# Edits to a minibinder against ribosomal protein bS6

The target was small ribosomal subunit protein bS6 from Chlorobium phaeobacteroides.

Target sequence: MEIKKLYECTVIINGGLEDDAIAATMDEVRNVIAKNGGDIENVLEVGRRTMAYPIGKQTIGSYAHIEFRGEPSGLAAIETAFRYNENILRFLIVHLSTPLLEMRKRVEKYSVVIGSPEDQSEEDQQEESVAAKK

Starting binder sequence: SYYAMALLRLMMMVIFLVDPNLSPEEKVEQMEEIVLEISGKKYEEISPEELFETADKIEAKLREMRNQ

Co-folded model of the target and the binder:
Amino acid sequence: MEIKKLYECTVIINGGLEDDAIAATMDEVRNVIAKNGGDIENVLEVGRRTMAYPIGKQTIGSYAHIEFRGEPSGLAAIETAFRYNENILRFLIVHLSTPLLEMRKRVEKYSVVIGSPEDQSEEDQQEESVAAKK
Amino acid sequence: SYYAMALLRLMMMVIFLVDPNLSPEEKVEQMEEIVLEISGKKYEEISPEELFETADKIEAKLREMRNQ
Repeated sequence: MEIKKLYECTVIINGGLEDDAIAATMDEVRNVIAKNGGDIENVLEVGRRTMAYPIGKQTIGSYAHIEFRGEPSGLAAIETAFRYNENILRFLIVHLSTPLLEMRKRVEKYSVVIGSPEDQSEEDQQEESVAAKK
Repeated sequence: SYYAMALLRLMMMVIFLVDPNLSPEEKVEQMEEIVLEISGKKYEEISPEELFETADKIEAKLREMRNQ
């Protein structure tokens, strides 16, 4: 039995599609991960934004970030399915190693502690808006 | 959270530099190499501020590539 590892997955869906088609593509992303033994623990849908580098004629991508646990052997099938999906422009799956998890915990502790529990940072509210910082 | 946004920003940028035809393990290795090259630090040693800075540098590189 292979040990499951934590993965971070970023997908860029064609932002020129209608909202329903983007949502359907995201449902397929979830389904592919689950079908190949992935346990999805968190999904952050960033939404549409201008891509840093155009892909073909597309300049707008709909970004989503997915945390899942899965066996390393299942990744090839997940990536193959994503590669064949014409609505997925790019994807990247990265293993979250123990040192990176510890760094993430440290930062998240400070974000919660700053101010009060009621005093959320602006970054927590940007899941549907422009970008990772500022 | 702040760190989660920093990591997301890095991945949103580095995704354009990683060879999509590599195996999953090779892609992770390539991303780690890119981060080391740009930041001077191993992936597991990098702070959130350095993740944002690395992502900004990669974005600048991508913009230069686009304009060529």

All structures were computer models, and the effects on binding were predicted from them rather than measured.

## Round 1: I15->W/P24->N

Given I15->W/P24->N, the variant was expected to fall short of the starting binder, which remained the working design. In the binder's first helix, I15 had rested against target T10, I12, R90, F91 and L92, and tryptophan lost T10. In the second helix, N24 exchanged proline's contact with target L75 for E79 and I93. The binder shifted and its M11 left target E8, H65 and V94, possibly because tryptophan needed more room.

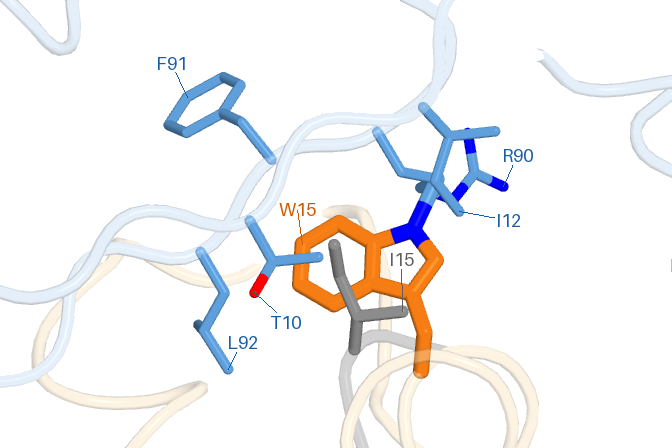
I15->W is shown with the old side chain in gray, the new one in orange, and target T10, I12, R90, F91 and L92 in blue. Dashes in these pictures mark polar contacts in a single prediction; the text counts only contacts that most of the models share.

## Round 2: L8->I/I15->W

In the L8->I/I15->W variant, predicted recognition of the target was far poorer than in the working design. Binder L8, in the first helix, had lain against target L44 and H65. The variant could not be placed reliably, so its contacts were unknown. A second setback involving W15 suggested that its ring fitted badly, although neither round isolated it.

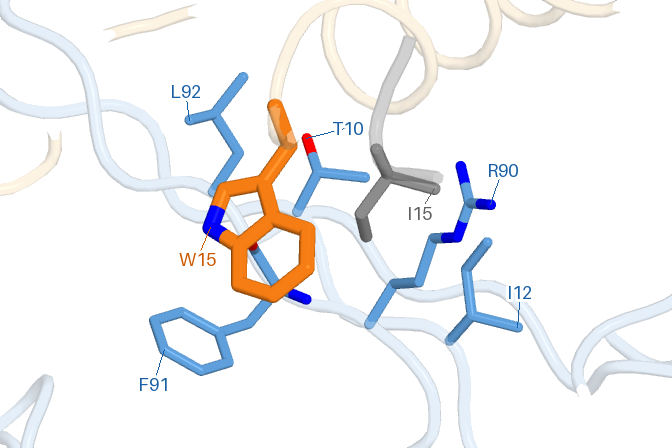
I15->W is shown beside target T10, I12, R90, F91 and L92.

## Round 3: M31->G/L62->V

The next pair was M31->G/L62->V, and it was predicted to hurt binding severely. Binder L62, in the third helix, had touched target A52 and Y53, whereas M31, in the second, had no consistent target partner. No dependable binding position emerged. Glycine may have destabilized its helix, and valine may have been too short to reach the target loop.

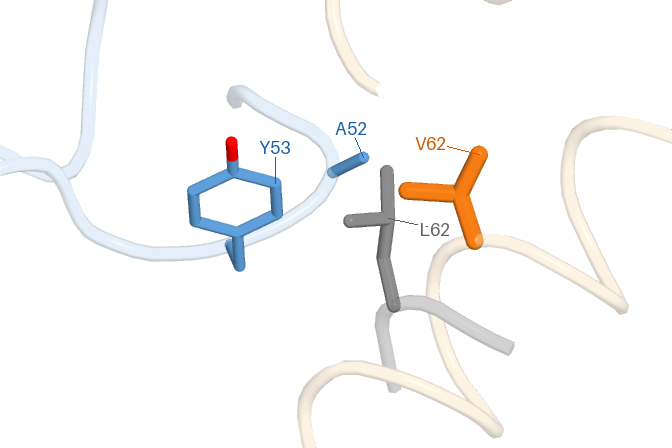
L62->V is shown with target A52 and Y53.

## Round 4: Y3->I/M12->D

The Y3->I/M12->D variant's modelled binding underperformed that of the working design. Binder Y3 had spanned M103, R104 and V107 on a target helix, but isoleucine reached only V107. Further along the binder's first helix, D12 kept target Y63, turned methionine's packing against R49 into a salt bridge, and hydrogen-bonded to H65. These polar gains were perhaps outweighed by lost packing, as binder M11 also left target E8, H65 and L92.

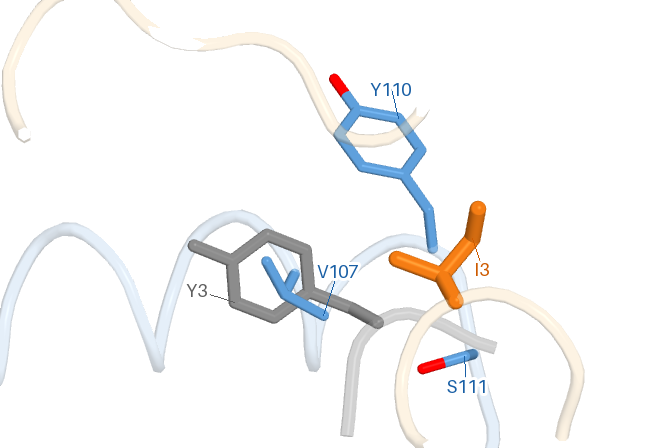
Y3->I is shown near target V107, Y110 and S111, with the old binder superimposed on the new pose.

## Round 5: K27->T/P48->Y

Given K27->T/P48->Y, binding was expected to fall far short of the working design's. Binder K27, in the second helix, had formed a salt bridge with target E79 and leaned on L92, while P48, in the third, had met target V107. The variant's placement was uncertain. Both the removal of a long, charged side chain and the replacement of a compact proline with a large ring were plausible causes.

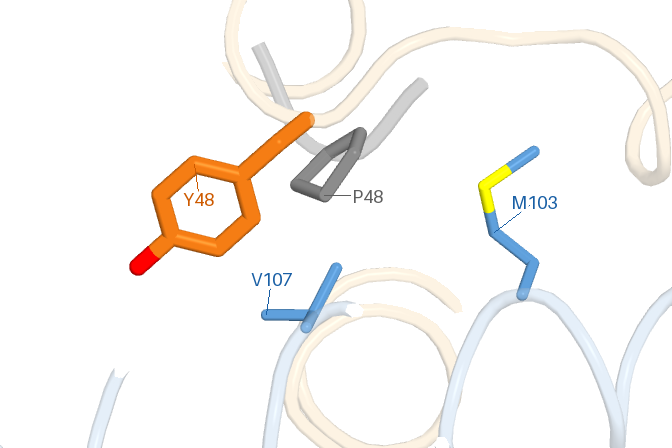
P48->Y is shown near target M103 and V107, with the variant superimposed on the earlier pose.

## Round 6: S1->N/P24->W

In the S1->N/P24->W variant, computed recognition of the target was much poorer than in the working design. The binder's N-terminal S1 had hydrogen-bonded to target E108, and its P24 had sat against target L75. Modelling gave no trustworthy complex. Tryptophan may have crowded the interface, but its effect could not be separated from that of asparagine.

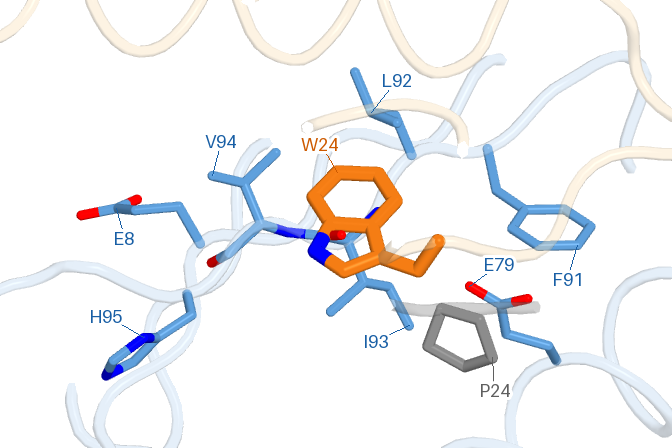
P24->W is shown near target E8, E79 and F91 through H95, with the variant overlaid on the earlier pose.

## Round 7: P24->F

P24->F was tried alone, and it was predicted to hurt binding greatly. Again the binder found no reliable position on the target. This time the loss belonged to position 24, which suggested that a large aromatic ring did not fit where the second helix approached the target. The starting binder remained the working design.

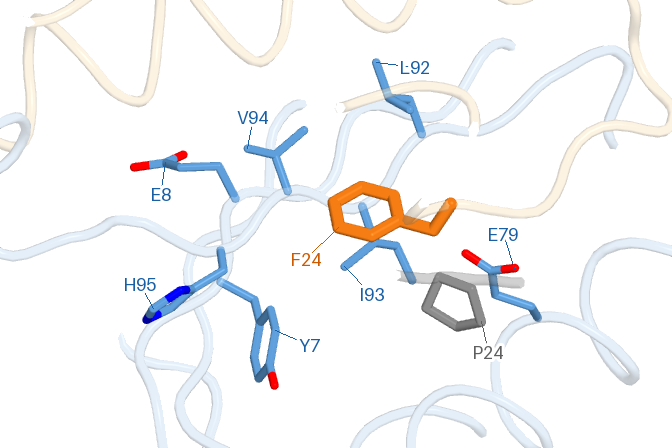
P24->F is shown near target Y7, E79 and L92 through H95, with the variant overlaid on the earlier pose.

## Round 8: M12->E/R66->E

The M12->E/R66->E variant far outperformed the working design in predicted binding, and both edits were carried forward. Binder E12 gave up methionine's packing against target R49, kept Y63, and both touched and hydrogen-bonded to H65. In the third helix, E66 met target Y53 and P54 just as arginine had. Elsewhere, binder L7 reached target M103, and binder E25 formed a salt bridge with target K5.

Glutamate probably suited position 12 because it offered roughly methionine's reach with a tip able to accept hydrogen bonds. The contacts did not reveal what the charge reversal at position 66 contributed, and neither edit could be credited alone.

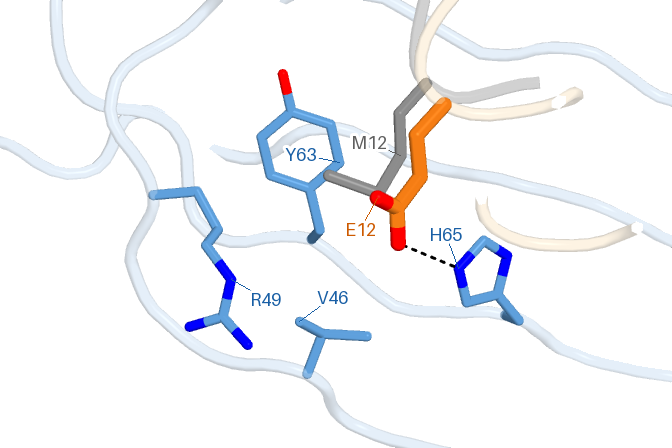
M12->E is shown with target V46, R49, Y63 and H65.

## Round 9: Y2->F/M65->L

Given Y2->F/M65->L, the variant was expected to roughly equal the working design in binding, and it was not adopted. Binder Y2 had only grazed target S111, and phenylalanine made no lasting contact. Near the binder's other end, leucine brushed target Y53, against which M65 had packed. Both positions appeared peripheral enough to accept conservative edits.

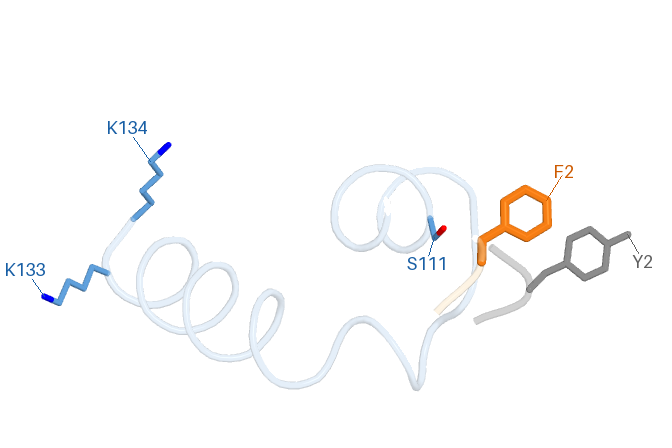
Y2->F is shown with target S111, K133 and K134.

## Round 10: P24->S

In the P24->S variant, predicted recognition of the target was poorer than in the working design. Binder P24 had by now settled against target Y7, L75, V94 and H95, with a backbone hydrogen bond to H95. Serine instead hydrogen-bonded to target E79 and the I93 backbone. The binder moved, and its L8 lost target E8 and H65, so the new bonds may have come at the expense of first-helix packing.

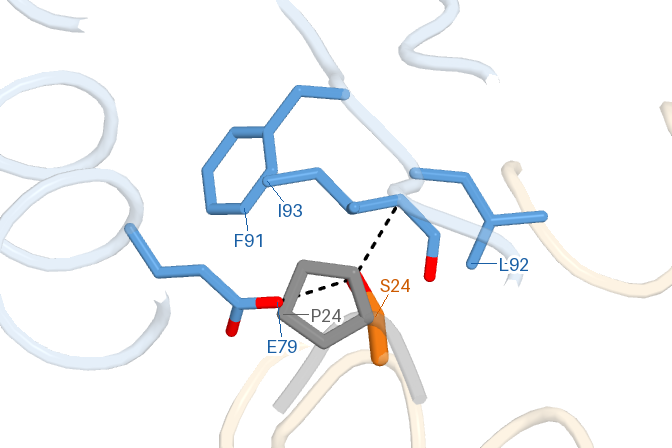
P24->S is shown near target E79, F91, L92 and I93, with the old binder superimposed on the new pose.

## Round 11: E25->N

The next edit, E25->N, was predicted to hurt binding. From the binder's second helix, E25 had paired with target K5 and rested against H95. Asparagine retained the histidine contact and added a hydrogen bond to it, but lost the salt bridge. The neutral amide was apparently a poor substitute for the charge pair, and E25 was kept.

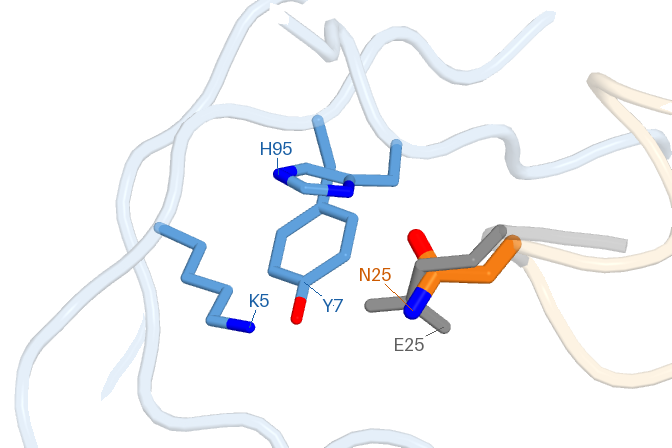
E25->N is shown with target K5, Y7 and H95.

## Round 12: K27->Q/E66->R

The K27->Q/E66->R variant's computed binding underperformed the working design's by a wide margin. Binder Q27 still touched target L92 but lacked lysine's salt bridge to E79. The restored R66 kept the contacts with target Y53 and P54, and the binder as a whole shifted. The result was consistent with a preference for lysine at 27, a penalty for arginine at 66, or both.

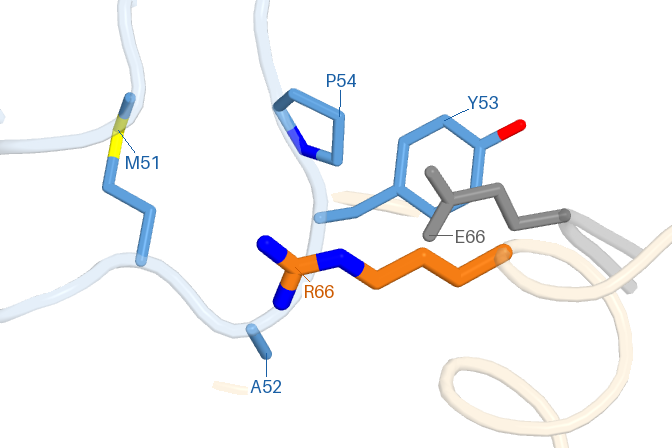
E66->R is shown with target M51, A52, Y53 and P54.

## Round 13: L7->Q

Given L7->Q, the variant was expected to bind less well than the working design. Binder L7, in the first helix, had made a nonpolar contact with target M103. Glutamine turned to target R104, hydrogen-bonding to it and to the L100 backbone, while binder Y43 lost its backbone hydrogen bond to target R106. The new bonds may not have repaid the cost of removing an amide from water.

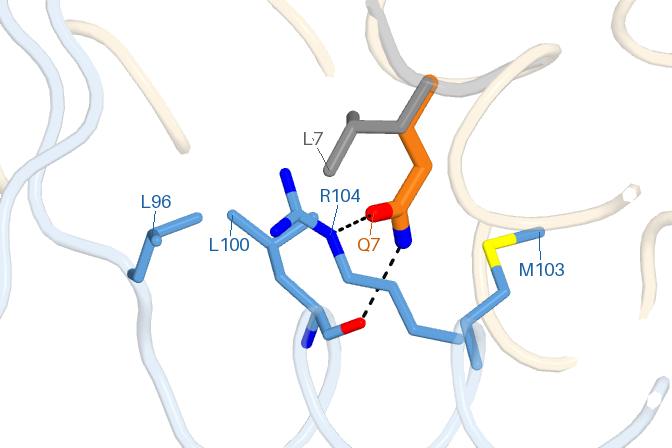
L7->Q is shown with target L96, L100, M103 and R104.

## Round 14: L7->E/E44->I

In the L7->E/E44->I variant, modelled recognition of the target was far poorer than in the working design. Binder E7 traded target M103 for a salt bridge with R104, while binder loop residue 44 only skimmed target R106 in either form. Binder L51 also lost M103, and binder Y43 lost its bond to R106. Position 7 again seemed ill suited to a polar side chain, though I44 may have shared the blame.

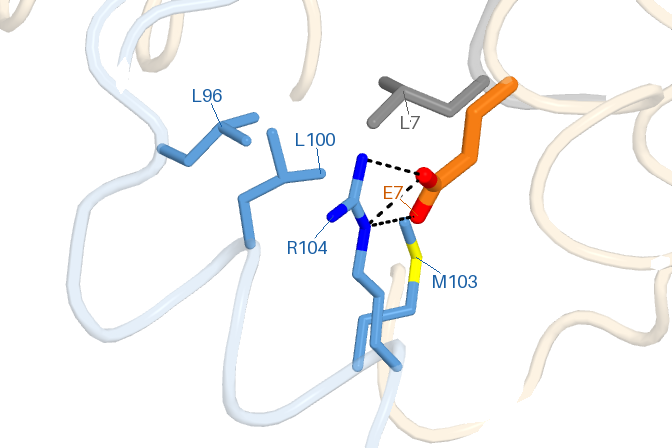
L7->E is shown beside target L96, L100, M103 and R104.

## Round 15: I46->M

I46->M came next. It was predicted to help binding, and it entered the working design. This binder loop residue had lightly touched target M103 and R106, and methionine only grazed M103, so its own contacts did not explain the gain. The benefit may have come from an accompanying shift, which brought binder Y3 onto target L100 and binder M13 and F16 onto target A52. Some contacts lapsed, including that of binder L7 with target M103.

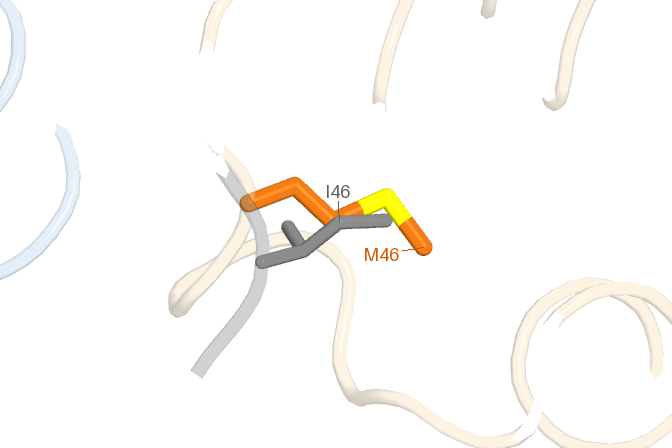
I46->M is shown with the old binder superimposed on the new pose and no target residue near enough to draw.

## Round 16: L8->R/P24->S

The L8->R/P24->S variant outperformed the working design in predicted binding and replaced it. Binder L8 had rested against target E8 and H65. Arginine formed salt bridges with target E8 and E67 while lying along L44 and H65, a seemingly good match for an acidic patch with nonpolar surface beside it. Binder S24 dropped proline's contact with target L75 and hydrogen-bonded to E79. Binder K27 lost its salt bridge to E79 but gained a hydrogen bond to the target's F91 backbone.

Because P24->S alone had been unfavorable in round 10, arginine was the likelier source of the gain, although that earlier test had used a different working design.

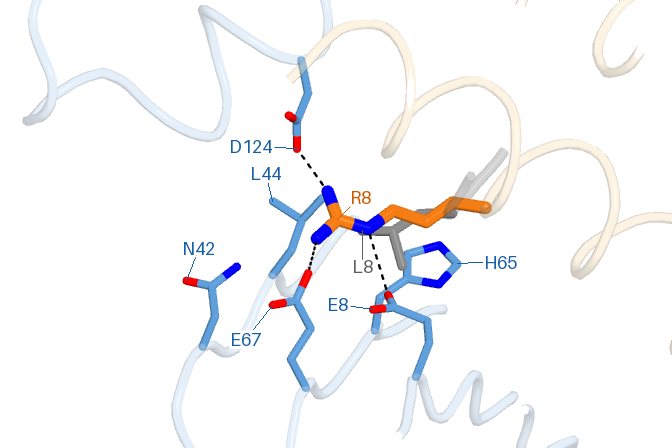
L8->R is shown with target E8, N42, L44, H65 and E67.

## Round 17: M11->K/E66->A

Given M11->K/E66->A, binding was expected to be about equal to the working design's, and neither edit was kept. In the first helix, binder K11 preserved methionine's contacts with target L92 and V94, formed a salt bridge with E8 and hydrogen-bonded to T10. Binder A66 held target Y53 but lost P54. Either both edits were tolerated or their effects offset each other.

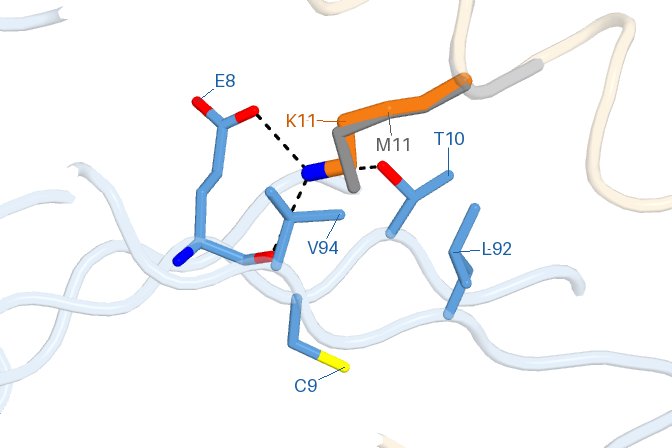
M11->K is shown with target E8, C9, T10, L92 and V94.

## Round 18: F16->D

In the F16->D variant, predicted recognition of the target was much poorer than in the working design. Binder F16, in the first helix, had nestled among target I12, M51, A52, Y53 and I55. Aspartate retained only Y53 and gained a salt bridge to target R90. A small, charged group apparently could not replace an aromatic ring in this largely hydrophobic patch.

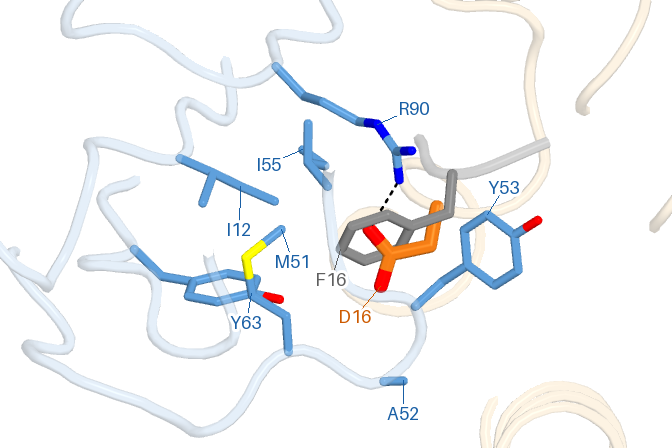
F16->D is shown with target I12, M51, A52, Y53, I55 and R90.

## Round 19: S1->R

The S1->R variant's modelled binding underperformed that of the working design. Binder S1 had packed against target E108 and hydrogen-bonded to it, whereas arginine made only glancing contact despite its complementary charge. The short serine was probably better placed to engage the carboxylate.

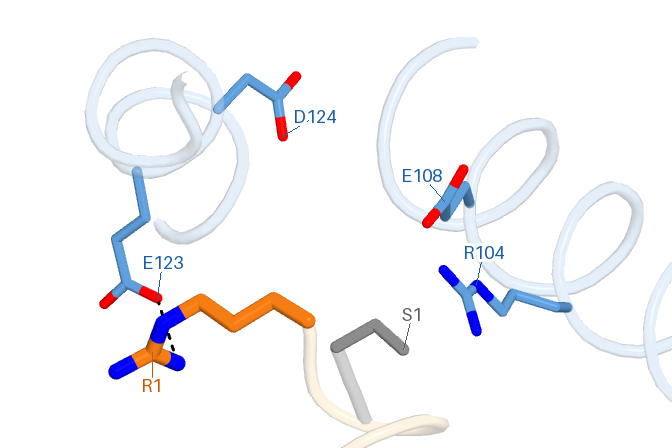
S1->R is shown with target R104, E108, E123 and D124.

## The final design: L8->R/M12->E/P24->S/I46->M/R66->E

The best design was the one from round 16. It was predicted to bind far better than the starting binder, and its interface was modelled with confidence.

Final binder sequence: SYYAMALRRLMEMVIFLVDPNLSSEEKVEQMEEIVLEISGKKYEEMSPEELFETADKIEAKLREMENQ

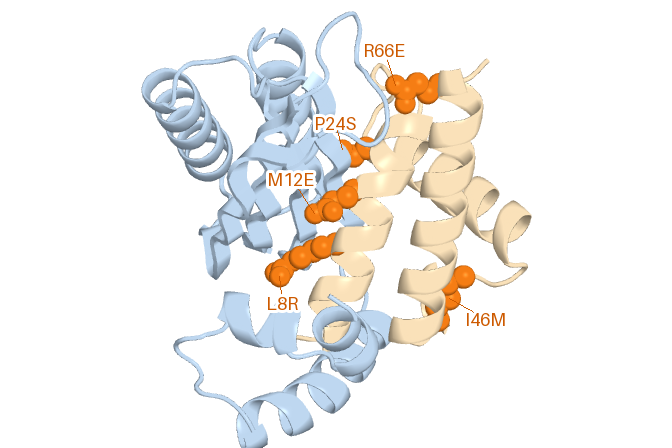
The final complex is shown with the target in pale blue, the binder in pale orange, and the side chains that differ from the start as orange spheres.

## What the predictions favored

The predictions favored a first helix with a hydrophobic center and matched charges beside it. Binder I15 and M11 covered the target strands around T10 and L92, and aromatic F16 joined target I12 to the loop around Y53. Lysine at 11 was accommodated in a paired edit. Long, charged side chains appeared to suit binder positions 8 and 12, with arginine facing target E8 and E67 and glutamate facing target R49 and H65, although each arrived with a second edit.

Around this center, binder S1, Y3 and P48 met the target helix bearing V107 and E108, while binder L62, M65 and E66 lay against target Y53. Single edits favored serine at binder position 1, leucine at 7, glutamate at 25 and methionine at 46. Position 24 did best with a small residue, either proline or, alongside R8, serine.

The predictions disfavored large aromatics at binder position 24 and aspartate at 16. With less certainty, because the edits were paired, they also disfavored tryptophan at 15, arginine at 66 and the loss of lysine at 27. New salt bridges and hydrogen bonds tended to accompany better predicted binding only where the surrounding packing was largely preserved.